# Fitting an antibody to a Brassica dynein light chain

A leucine sits at the end of a helix in Brassica dynein light chain, between an aspartate and a phenylalanine. This meeting of greasy and acidic side chains is part of the site that our antibody Fv is modelled to cover.

Target sequence: MLEGKAKVEDTDMPVKMQMKALNIASQSLDLFDVSDCQPIAAHIKKEFDERYGSGWQCVVGSNFGCFFTHSKGTFIYFHLGTLNFLIFKGATL

Starting design: VH: EVQLVESGGGLVQPGGSLRLSCVASGFTNSRTELNWVRQAPGKGLEWLSYIKVDVDIIYYADSVKGRFTISRDNAKNSMYLQMNSLRAEDTAVYYCVRIERASPRDPPFELIESWGQGTLVTVSS VL: DIVMTQSPLSLPVTPGEPASISCRSSQSLRLFGKSILDWYLQKPGQSPQLLIYLLSKRASGVPDRFSGSGSGTDFTLKISRVEAEDVGVYYCMQHPFSRTFGQGTRLEIK

This is the structural model for those sequences.
Amino acid sequence: MLEGKAKVEDTDMPVKMQMKALNIASQSLDLFDVSDCQPIAAHIKKEFDERYGSGWQCVVGSNFGCFFTHSKGTFIYFHLGTLNFLIFKGATL
Amino acid sequence: EVQLVESGGGLVQPGGSLRLSCVASGFTNSRTELNWVRQAPGKGLEWLSYIKVDVDIIYYADSVKGRFTISRDNAKNSMYLQMNSLRAEDTAVYYCVRIERASPRDPPFELIESWGQGTLVTVSS
Amino acid sequence: DIVMTQSPLSLPVTPGEPASISCRSSQSLRLFGKSILDWYLQKPGQSPQLLIYLLSKRASGVPDRFSGSGSGTDFTLKISRVEAEDVGVYYCMQHPFSRTFGQGTRLEIK
């Protein structure tokens, strides 16, 4: 069970999907250099595409601003330690 | 090579408390994971807790969550396990484990994993 | 939580012969295109040591007679030629959120 700096800031995902997002992000910290956020974001995006269908986006970093439109139930923003994770599926108009 | 020395084990009564220490005697970097693993006499291994130093993430096994607290002092190359509300089933050899990831690039990177010799904790009346 | 089940629990072997240890997980250990499974050896009177990580990568100093393989939920550690120094208890371990060991396989020379 993760503790410390793990914190969900905002989400519209179902609880089960939130837990999966946290688990996947935590595992990426074991496998990749945490100072190089682009590979982390790329692998998380790919994992979500595989599990939940195409169209997922992921942003990882210590400090960023974002503005975006997302599909219902596909958005989560959370912290693991000093890293912030944003995962969402873009809206199709 | 990093050497790890555990200390603080001993005999304690149920409901008691004990604090384990682990001191590293080599060079450390910020990419270090600090871990506690235990083994009850004649039994298998249980991974109890870790700190991922560079992102300050802490994990506890369900068996010890709320009773045990892991902490570290980077200036002293030390980590600690505060054990409260001890039970007979906590009787075990407690190992300090240090994991370092050597390559910052694509996995799999080289893992360097060091184990201490263990310190015995006995919880008995 | 993920349960790890090893077989056999006891494995007597003749020196020079191959040995194989199985590990099964209660759910897939695949993540980011990789199987996240490790193998440990605890020799008599010693602390555990890492043998194999990320399914098949040998830890530093581990002889090439040790190999790991598997997919999905079924994993195997093979020793191509057992030597006397290989005696001990072998554990598989997974590490998504939790870190969970199998119950161990005791390898003995008969």
């Amino acid at each position: 069970m993760l503790e410390g700096k793990a914190k969900v800031e905002d989400t519209d995902m179902p609880v089960k999907m939130q837990m999966k997002a946290l688990n996947i992000a935590s595992q990426s910290l074991d496998l990749f250099d945490v100072s190089d956020c682009q590979p982390i974001a790329a692998h998380i995006k790919k994992e979500f595409d595989e599990r939940y269908g195409s169209g997922w986006q992921c942003v990882v970093g210590s400090n960023f601003g974002c503005f975006f439109t997302h599909s219902k139930g596909t958005f989560i923003y959370f912290h693991l330690g000093t890293l912030n994770f944003l995962i969402f599926k873009g809206a199709t108009l | 090579e990093v050497q790890l020395v555990e200390s603080g084990g001993g005999l304690v009564q149920p409901g008691g408390s004990l604090r384990l220490s682990c001191v590293a005697s080599g060079f450390t970097n910020s990419r270090t994971e600090l871990n506690w693993v235990r083994q009850a006499p004649g039994k298998g291994l249980e991974w109890l807790s870790y700190i991922k130093v560079d992102v300050d993430i802490i994990y506890y096994a369900d068996s010890v969550k709320g009773r045990f607290t892991i902490s570290r002092d980077n200036a002293k190359n030390s980590m600690y396990l505060q054990m409260n509300s001890l039970r007979a089933e906590d009787t075990a050899v407690y190992y300090c484990v240090r994991i370092e990831r050597a390559s910052p690039r694509d996995p799999p990177f080289e893992l360097i994993e060091s184990w201490g010799q263990g310190t015995l904790v006995t919880v008995s009346s | 939580d993920i349960v790890m089940t090893q077989s056999p629990l006891s494995l007597p072997v003749t020196p020079g012969e191959p040995a194989s240890i199985s590990c099964r997980s209660s759910q897939s250990l695949r993540l980011f295109g990789k199987s996240i499974l490790d193998w440990y050896l605890q020799k008599p009177g010693q602390s555990p040591q890492l043998l194999i990580y990320l399914l098949s990568k040998r830890a530093s100093g581990v002889p090439d007679r040790f190999s790991g393989s598997g997919s999905g939920t079924d994993f195997t550690l093979k020793i191509s030629r057992v030597e006397a120094e290989d005696v001990g208890v072998y554990y598989c371990m997974q590490h998504p959120f939790s870190r969970t060991f199998g119950q161990g396989t005791r390898l003995e020379i008969k």

Every structure and effect here comes from computational prediction rather than measurement. Antibody residues are marked HC (heavy chain) or LC (light chain) and numbered sequentially along each chain. Unmarked residues belong to the target.

## Trial 1: HC Y50S, LC L31R

Problem: Would this variant bind better or worse than the starting design?

Solution: Far worse, by prediction. In CDR-L1, LC L31 rests against I24, Q27 and E47, while HC Y50 in CDR-H2 only grazes L2. Arginine may suit the leucine's partly greasy site poorly, but the variant has no reliable pose to inspect.

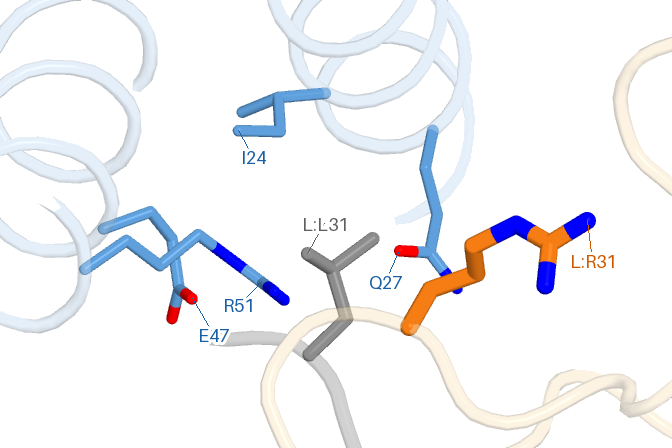
LC L31R beside target I24, Q27, E47 and R51, with the old side chain gray, the new one orange and the target blue. Each close-up shows one of several predicted models, with close polar atoms joined by dashes; a bond that most other predictions lack is treated as absent in the text.

## Trial 2: HC Y50N, HC V55R, LC F32G

Problem: How do these mutations affect the bound state?

Solution: The modelled complex is greatly destabilised, and its pose becomes uncertain. Glycine removes the LC F32 ring, which bridges two target helices through residues including I24, S28, H43 and I44. Arginine also puts charge where HC V55 meets L29. Either could be costly.

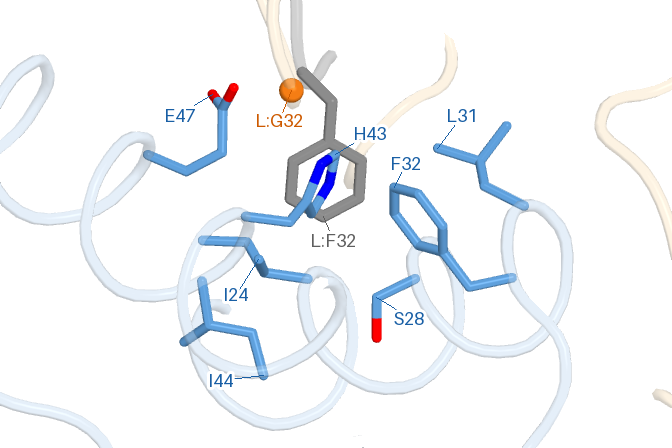
LC F32G with target I24, S28, H43, I44 and their neighbours.

## Trial 3: LC L54I, LC F97R

Problem: Should we worry that this pair might wreck binding?

Solution: Yes, predicted binding worsens sharply. LC L54 in CDR-L2 leans on target L31, and LC F97 in CDR-L3 lies against N23. With one reshaped and the other charged, no convincing pose emerges.

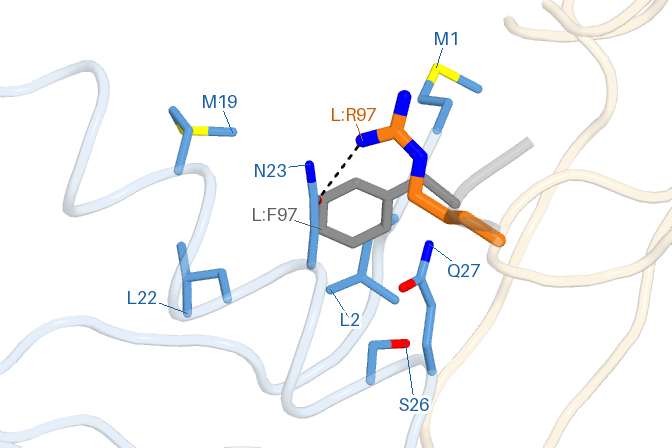
LC F97R near target M19, L22, N23 and Q27.

## Trial 4: HC Y50F, HC F109W, LC R30L, LC F32W

Problem: Does this variant hold the target more tightly or more loosely?

Solution: Much more loosely, the model suggests, with no dependable pose. HC F109 in CDR-H3 covers target L31 and F32, and LC F32 is already closely surrounded, so tryptophans may be too bulky. The other two replaced residues make only glancing contact.

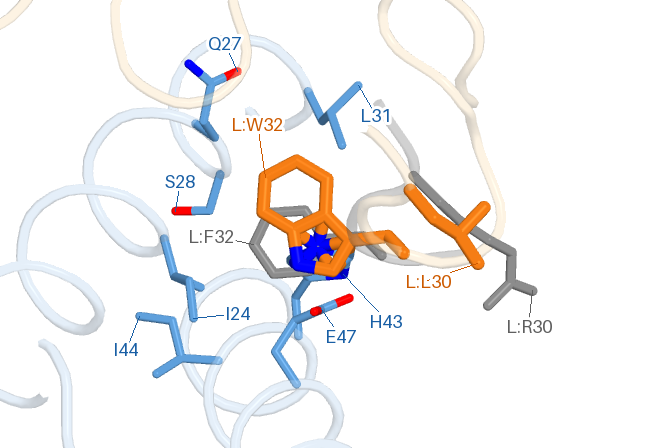
LC F32W and LC R30L with target I24, Q27, H43 and E47.

## Trial 5: HC Y50L, HC R105K, LC L31I, LC F32N

Problem: Do these mutations improve affinity?

Solution: No, computed affinity drops. LC I31 and LC N32 merely skim the helices, suggesting that the lost hydrophobic packing matters. Neither new HC residue makes steady contact. The pose shifts, bringing LC I36 onto target L31 but breaking backbone hydrogen bonds to M1 and E3.

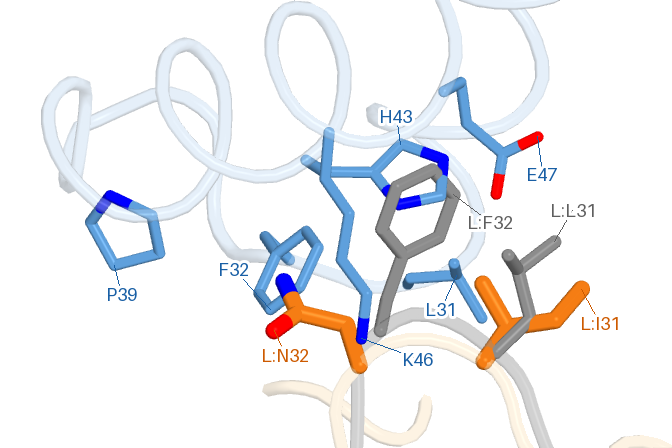
LC F32N and LC L31I near target H43, K46 and E47, with the old binder overlaid on the new pose.

## Trial 6: HC V55L, HC S103K, LC P96E

Problem: These mutations would impair recognition. True?

Solution: Not true; predicted recognition improves, making this the running best. LC E96 trades proline's backbone hydrogen bond to Q27 for a salt bridge with K20. The longer HC L55 keeps L29 and reaches G81, while HC K103 brushes D33 where serine had no steady partner. Elsewhere, HC D56 gains a salt bridge to K5 and HC K65 loses one to E3. No single mutation can claim the gain.

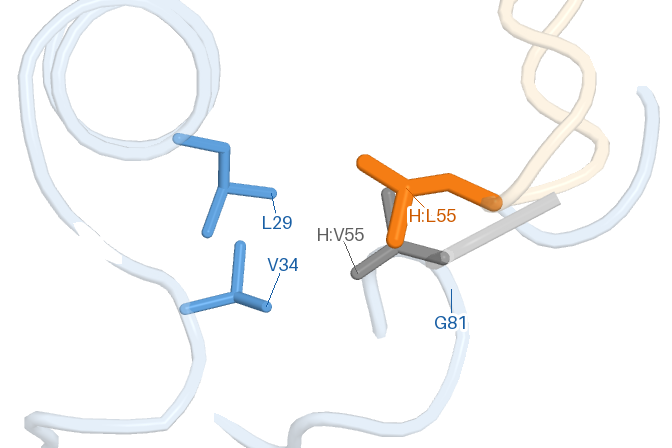
HC V55L beside target L29, V34 and G81.

## Trial 7: HC I57T, HC Y59F, LC F32Y, LC L54T

Problem: Would this set bind better or worse than the running best?

Solution: Far worse, according to the model, which cannot place it confidently. Threonine makes HC I57's contact with L2 and L80 more polar, and tyrosine adds a hydroxyl to the crowded LC F32 site. Both are plausible causes, though HC Y59 also rests on L2 and LC L54 grazes target L31.

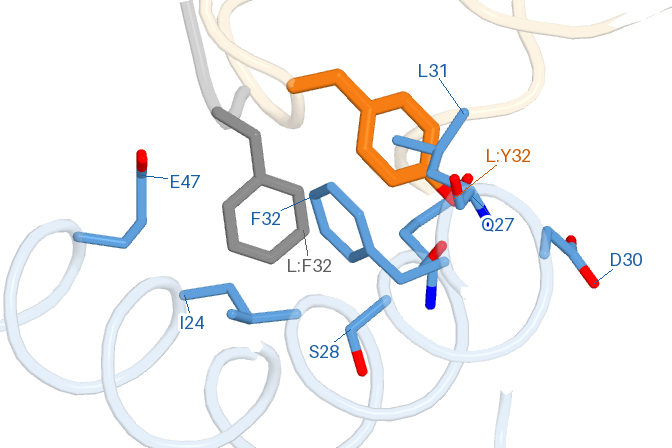
LC F32Y, laid onto the earlier pose, near target I24, Q27, S28 and E47.

## Trial 8: HC L55V, HC P104L, HC F109N, LC E96P

Problem: What happens to the bound state?

Solution: It is strongly destabilised in the prediction. Two mutations restore starting residues: LC P96 gives up the K20 salt bridge, and HC V55 touches L80 instead of G81. HC L104 gains a backbone hydrogen bond to target L31 but loses proline's packing against target F32, while HC N109 has no steady partner. The HC D56 bridge to K5 also goes, so lost charge pairing may contribute.

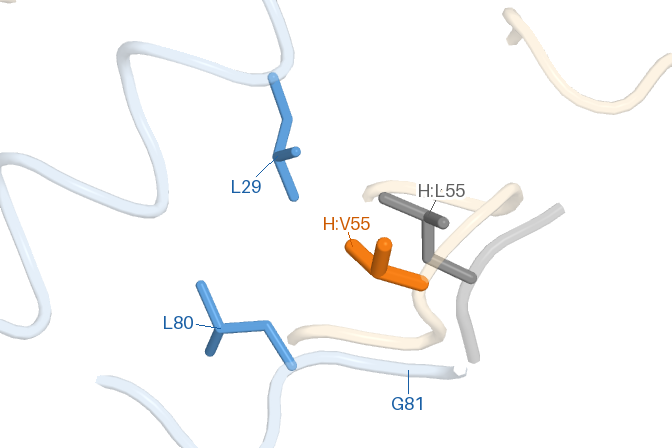
HC L55V with target L29, L80 and G81.

## Trial 9: HC D56Q, LC L31Y

Problem: Is there reason to fear for binding here?

Solution: Yes, it is expected to weaken greatly, and no trustworthy pose appears. Glutamine removes the charge that pairs HC D56 with K5, and tyrosine may overfill LC L31's place against I24, Q27 and E47.

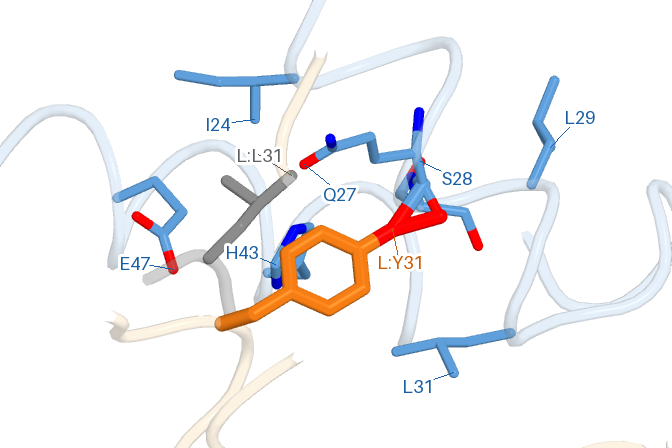
LC L31Y among target I24, Q27, H43 and E47.

## Trial 10: HC R105H, LC K34R, LC H95T

Problem: Is the grip tighter or looser?

Solution: Looser, as modelled. HC R105 forms salt bridges with D33 and D36, which the shorter, mostly neutral histidine loses. LC T95 retains the backbone hydrogen bond to Q27, and LC R34, like the lysine, only brushes the target. LC L31 also slips off I24, so the cause is unresolved.

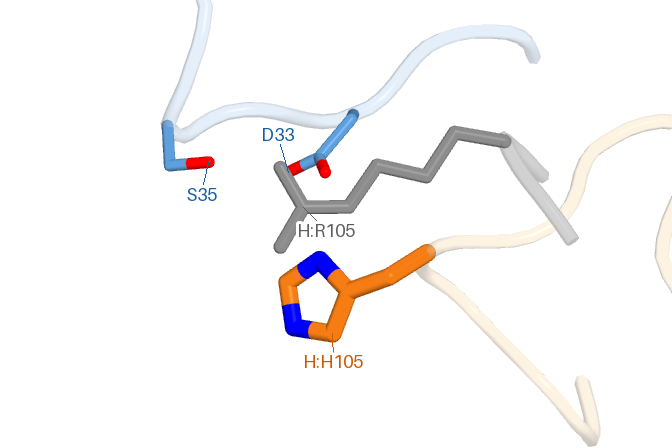
HC R105H near target D33 and S35, with the old binder overlaid on the new pose.

## Trial 11: HC L55N, HC P104I

Problem: Does affinity rise with this pair?

Solution: No, predicted affinity falls steeply. Polar HC N55 only skims L29 and G81, where leucine sat snugly, and HC I104 loses proline's contact with target L31 and F32. Packing on L2 and I24 is lost elsewhere too, suggesting a broadly loosened interface.

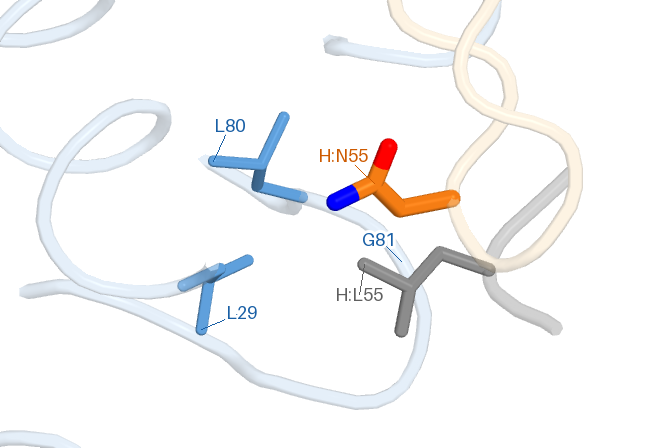
HC L55N beside target L29, L80 and G81.

## Trial 12: HC R31N, HC R101K, LC L31A

Problem: True or false: this combination harms recognition?

Solution: True; computed recognition suffers badly. HC N31 in CDR-H1 bonds to D33 and V34 instead of the backbone of L29 and D30. HC K101 stays on D30 and adds hydrogen bonds, but little LC A31 leaves I24, Q27 and E47, and the pose shifts. The new polar contacts apparently cannot repay the losses.

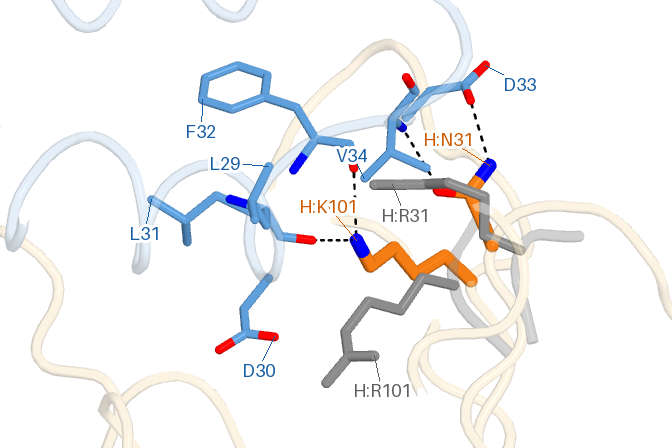
HC R31N and HC R101K along target L29 to V34, with the old binder overlaid on the new pose.

## Trial 13: HC P104V, HC R105H, LC K34R, LC I36L

Problem: Does this variant bind better or worse than the running best?

Solution: Better, by prediction, and all four mutations carry forward. LC R34 settles against target L31, which lysine only grazed, and LC L36 newly brushes Q27. Yet HC V104 and HC H105 lose their predecessors' packing and salt bridges, so the contacts do not readily explain the gain. HC R105H and LC K34R also appear in trial 10, showing how much accompanying mutations matter.

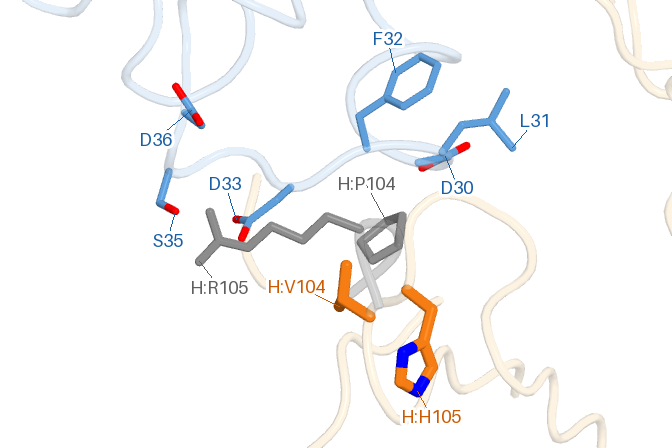
HC P104V and HC R105H with target L31, F32, D33 and D36.

## Trial 14: HC L34M, HC A102P

Problem: How does the bound state respond?

Solution: The modelled complex is stabilised and becomes the running best. HC M34, like the leucine, has no steady target contact, and HC P102 just reaches D30. Its neighbour HC K103, however, gains packing on target L31 and hydrogen bonds to the backbone of target L29 and F32, while some other contacts with those residues fade. Proline may help by shaping CDR-H3, though its effect is not isolated.

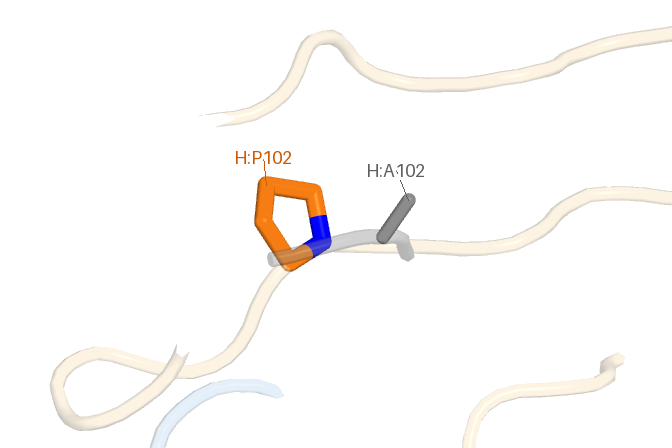
HC A102P, with the old binder overlaid on the new pose and no target residue close enough to draw.

## Trial 15: HC I57S, HC K103L, LC E96N

Problem: Should we be concerned about binding?

Solution: Yes, it is predicted to deteriorate severely, leaving no credible pose. Serine shrinks the side chain covering L80 and G81. Leucine cannot donate HC K103's side-chain hydrogen bonds, and asparagine lacks the charge that pairs LC E96 with K20 and R51. Any of these could contribute.

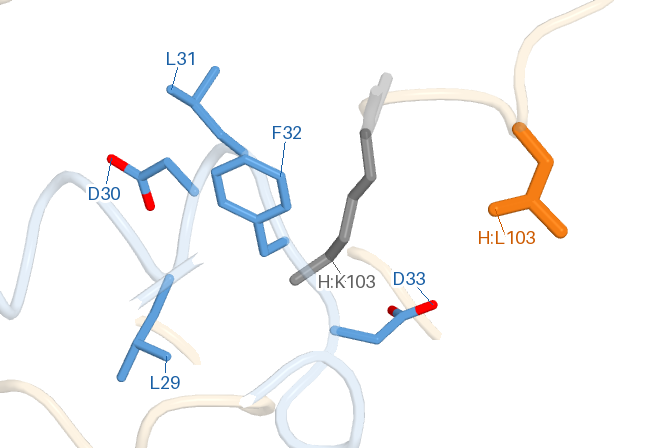
HC K103L, laid onto the earlier pose, along target L29 to D33.

## The resulting design

The overall best comes from trial 14, with a confident modelled interface and far better predicted binding than the start. It carries HC L34M, HC V55L, HC A102P, HC S103K, HC P104V, HC R105H, LC K34R, LC I36L and LC P96E.

Final design: VH: EVQLVESGGGLVQPGGSLRLSCVASGFTNSRTEMNWVRQAPGKGLEWLSYIKVDLDIIYYADSVKGRFTISRDNAKNSMYLQMNSLRAEDTAVYYCVRIERPKVHDPPFELIESWGQGTLVTVSS VL: DIVMTQSPLSLPVTPGEPASISCRSSQSLRLFGRSLLDWYLQKPGQSPQLLIYLLSKRASGVPDRFSGSGSGTDFTLKISRVEAEDVGVYYCMQHEFSRTFGQGTRLEIK

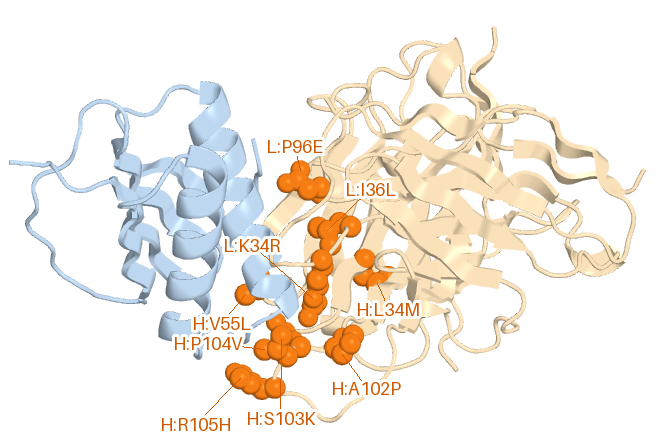
The final complex, with the target pale blue, the binder pale orange and side chains that differ from the start as orange spheres.

## What this target wants

The predictions favor closely fitted hydrophobic side chains: LC L31 and LC F32 against the helices bearing I24 and E47, HC L55 on L29, HC I57 on L80, and HC V104 on target L31 and F32.

Around these, they favor complementary polar groups. Acidic LC E96 meets K20 and R51, basic HC K52 and HC R101 meet D30, and HC K103 donates hydrogen bonds to the target backbone. HC D56 and HC I58 pair backbone to backbone with K5 and E3.

The predictions argue against resizing LC L31 or LC F32, making HC L55 or HC I57 polar, or removing the charge of LC E96. Every variant with such a change fares worse, although each carries other mutations too, so these preferences remain inferences.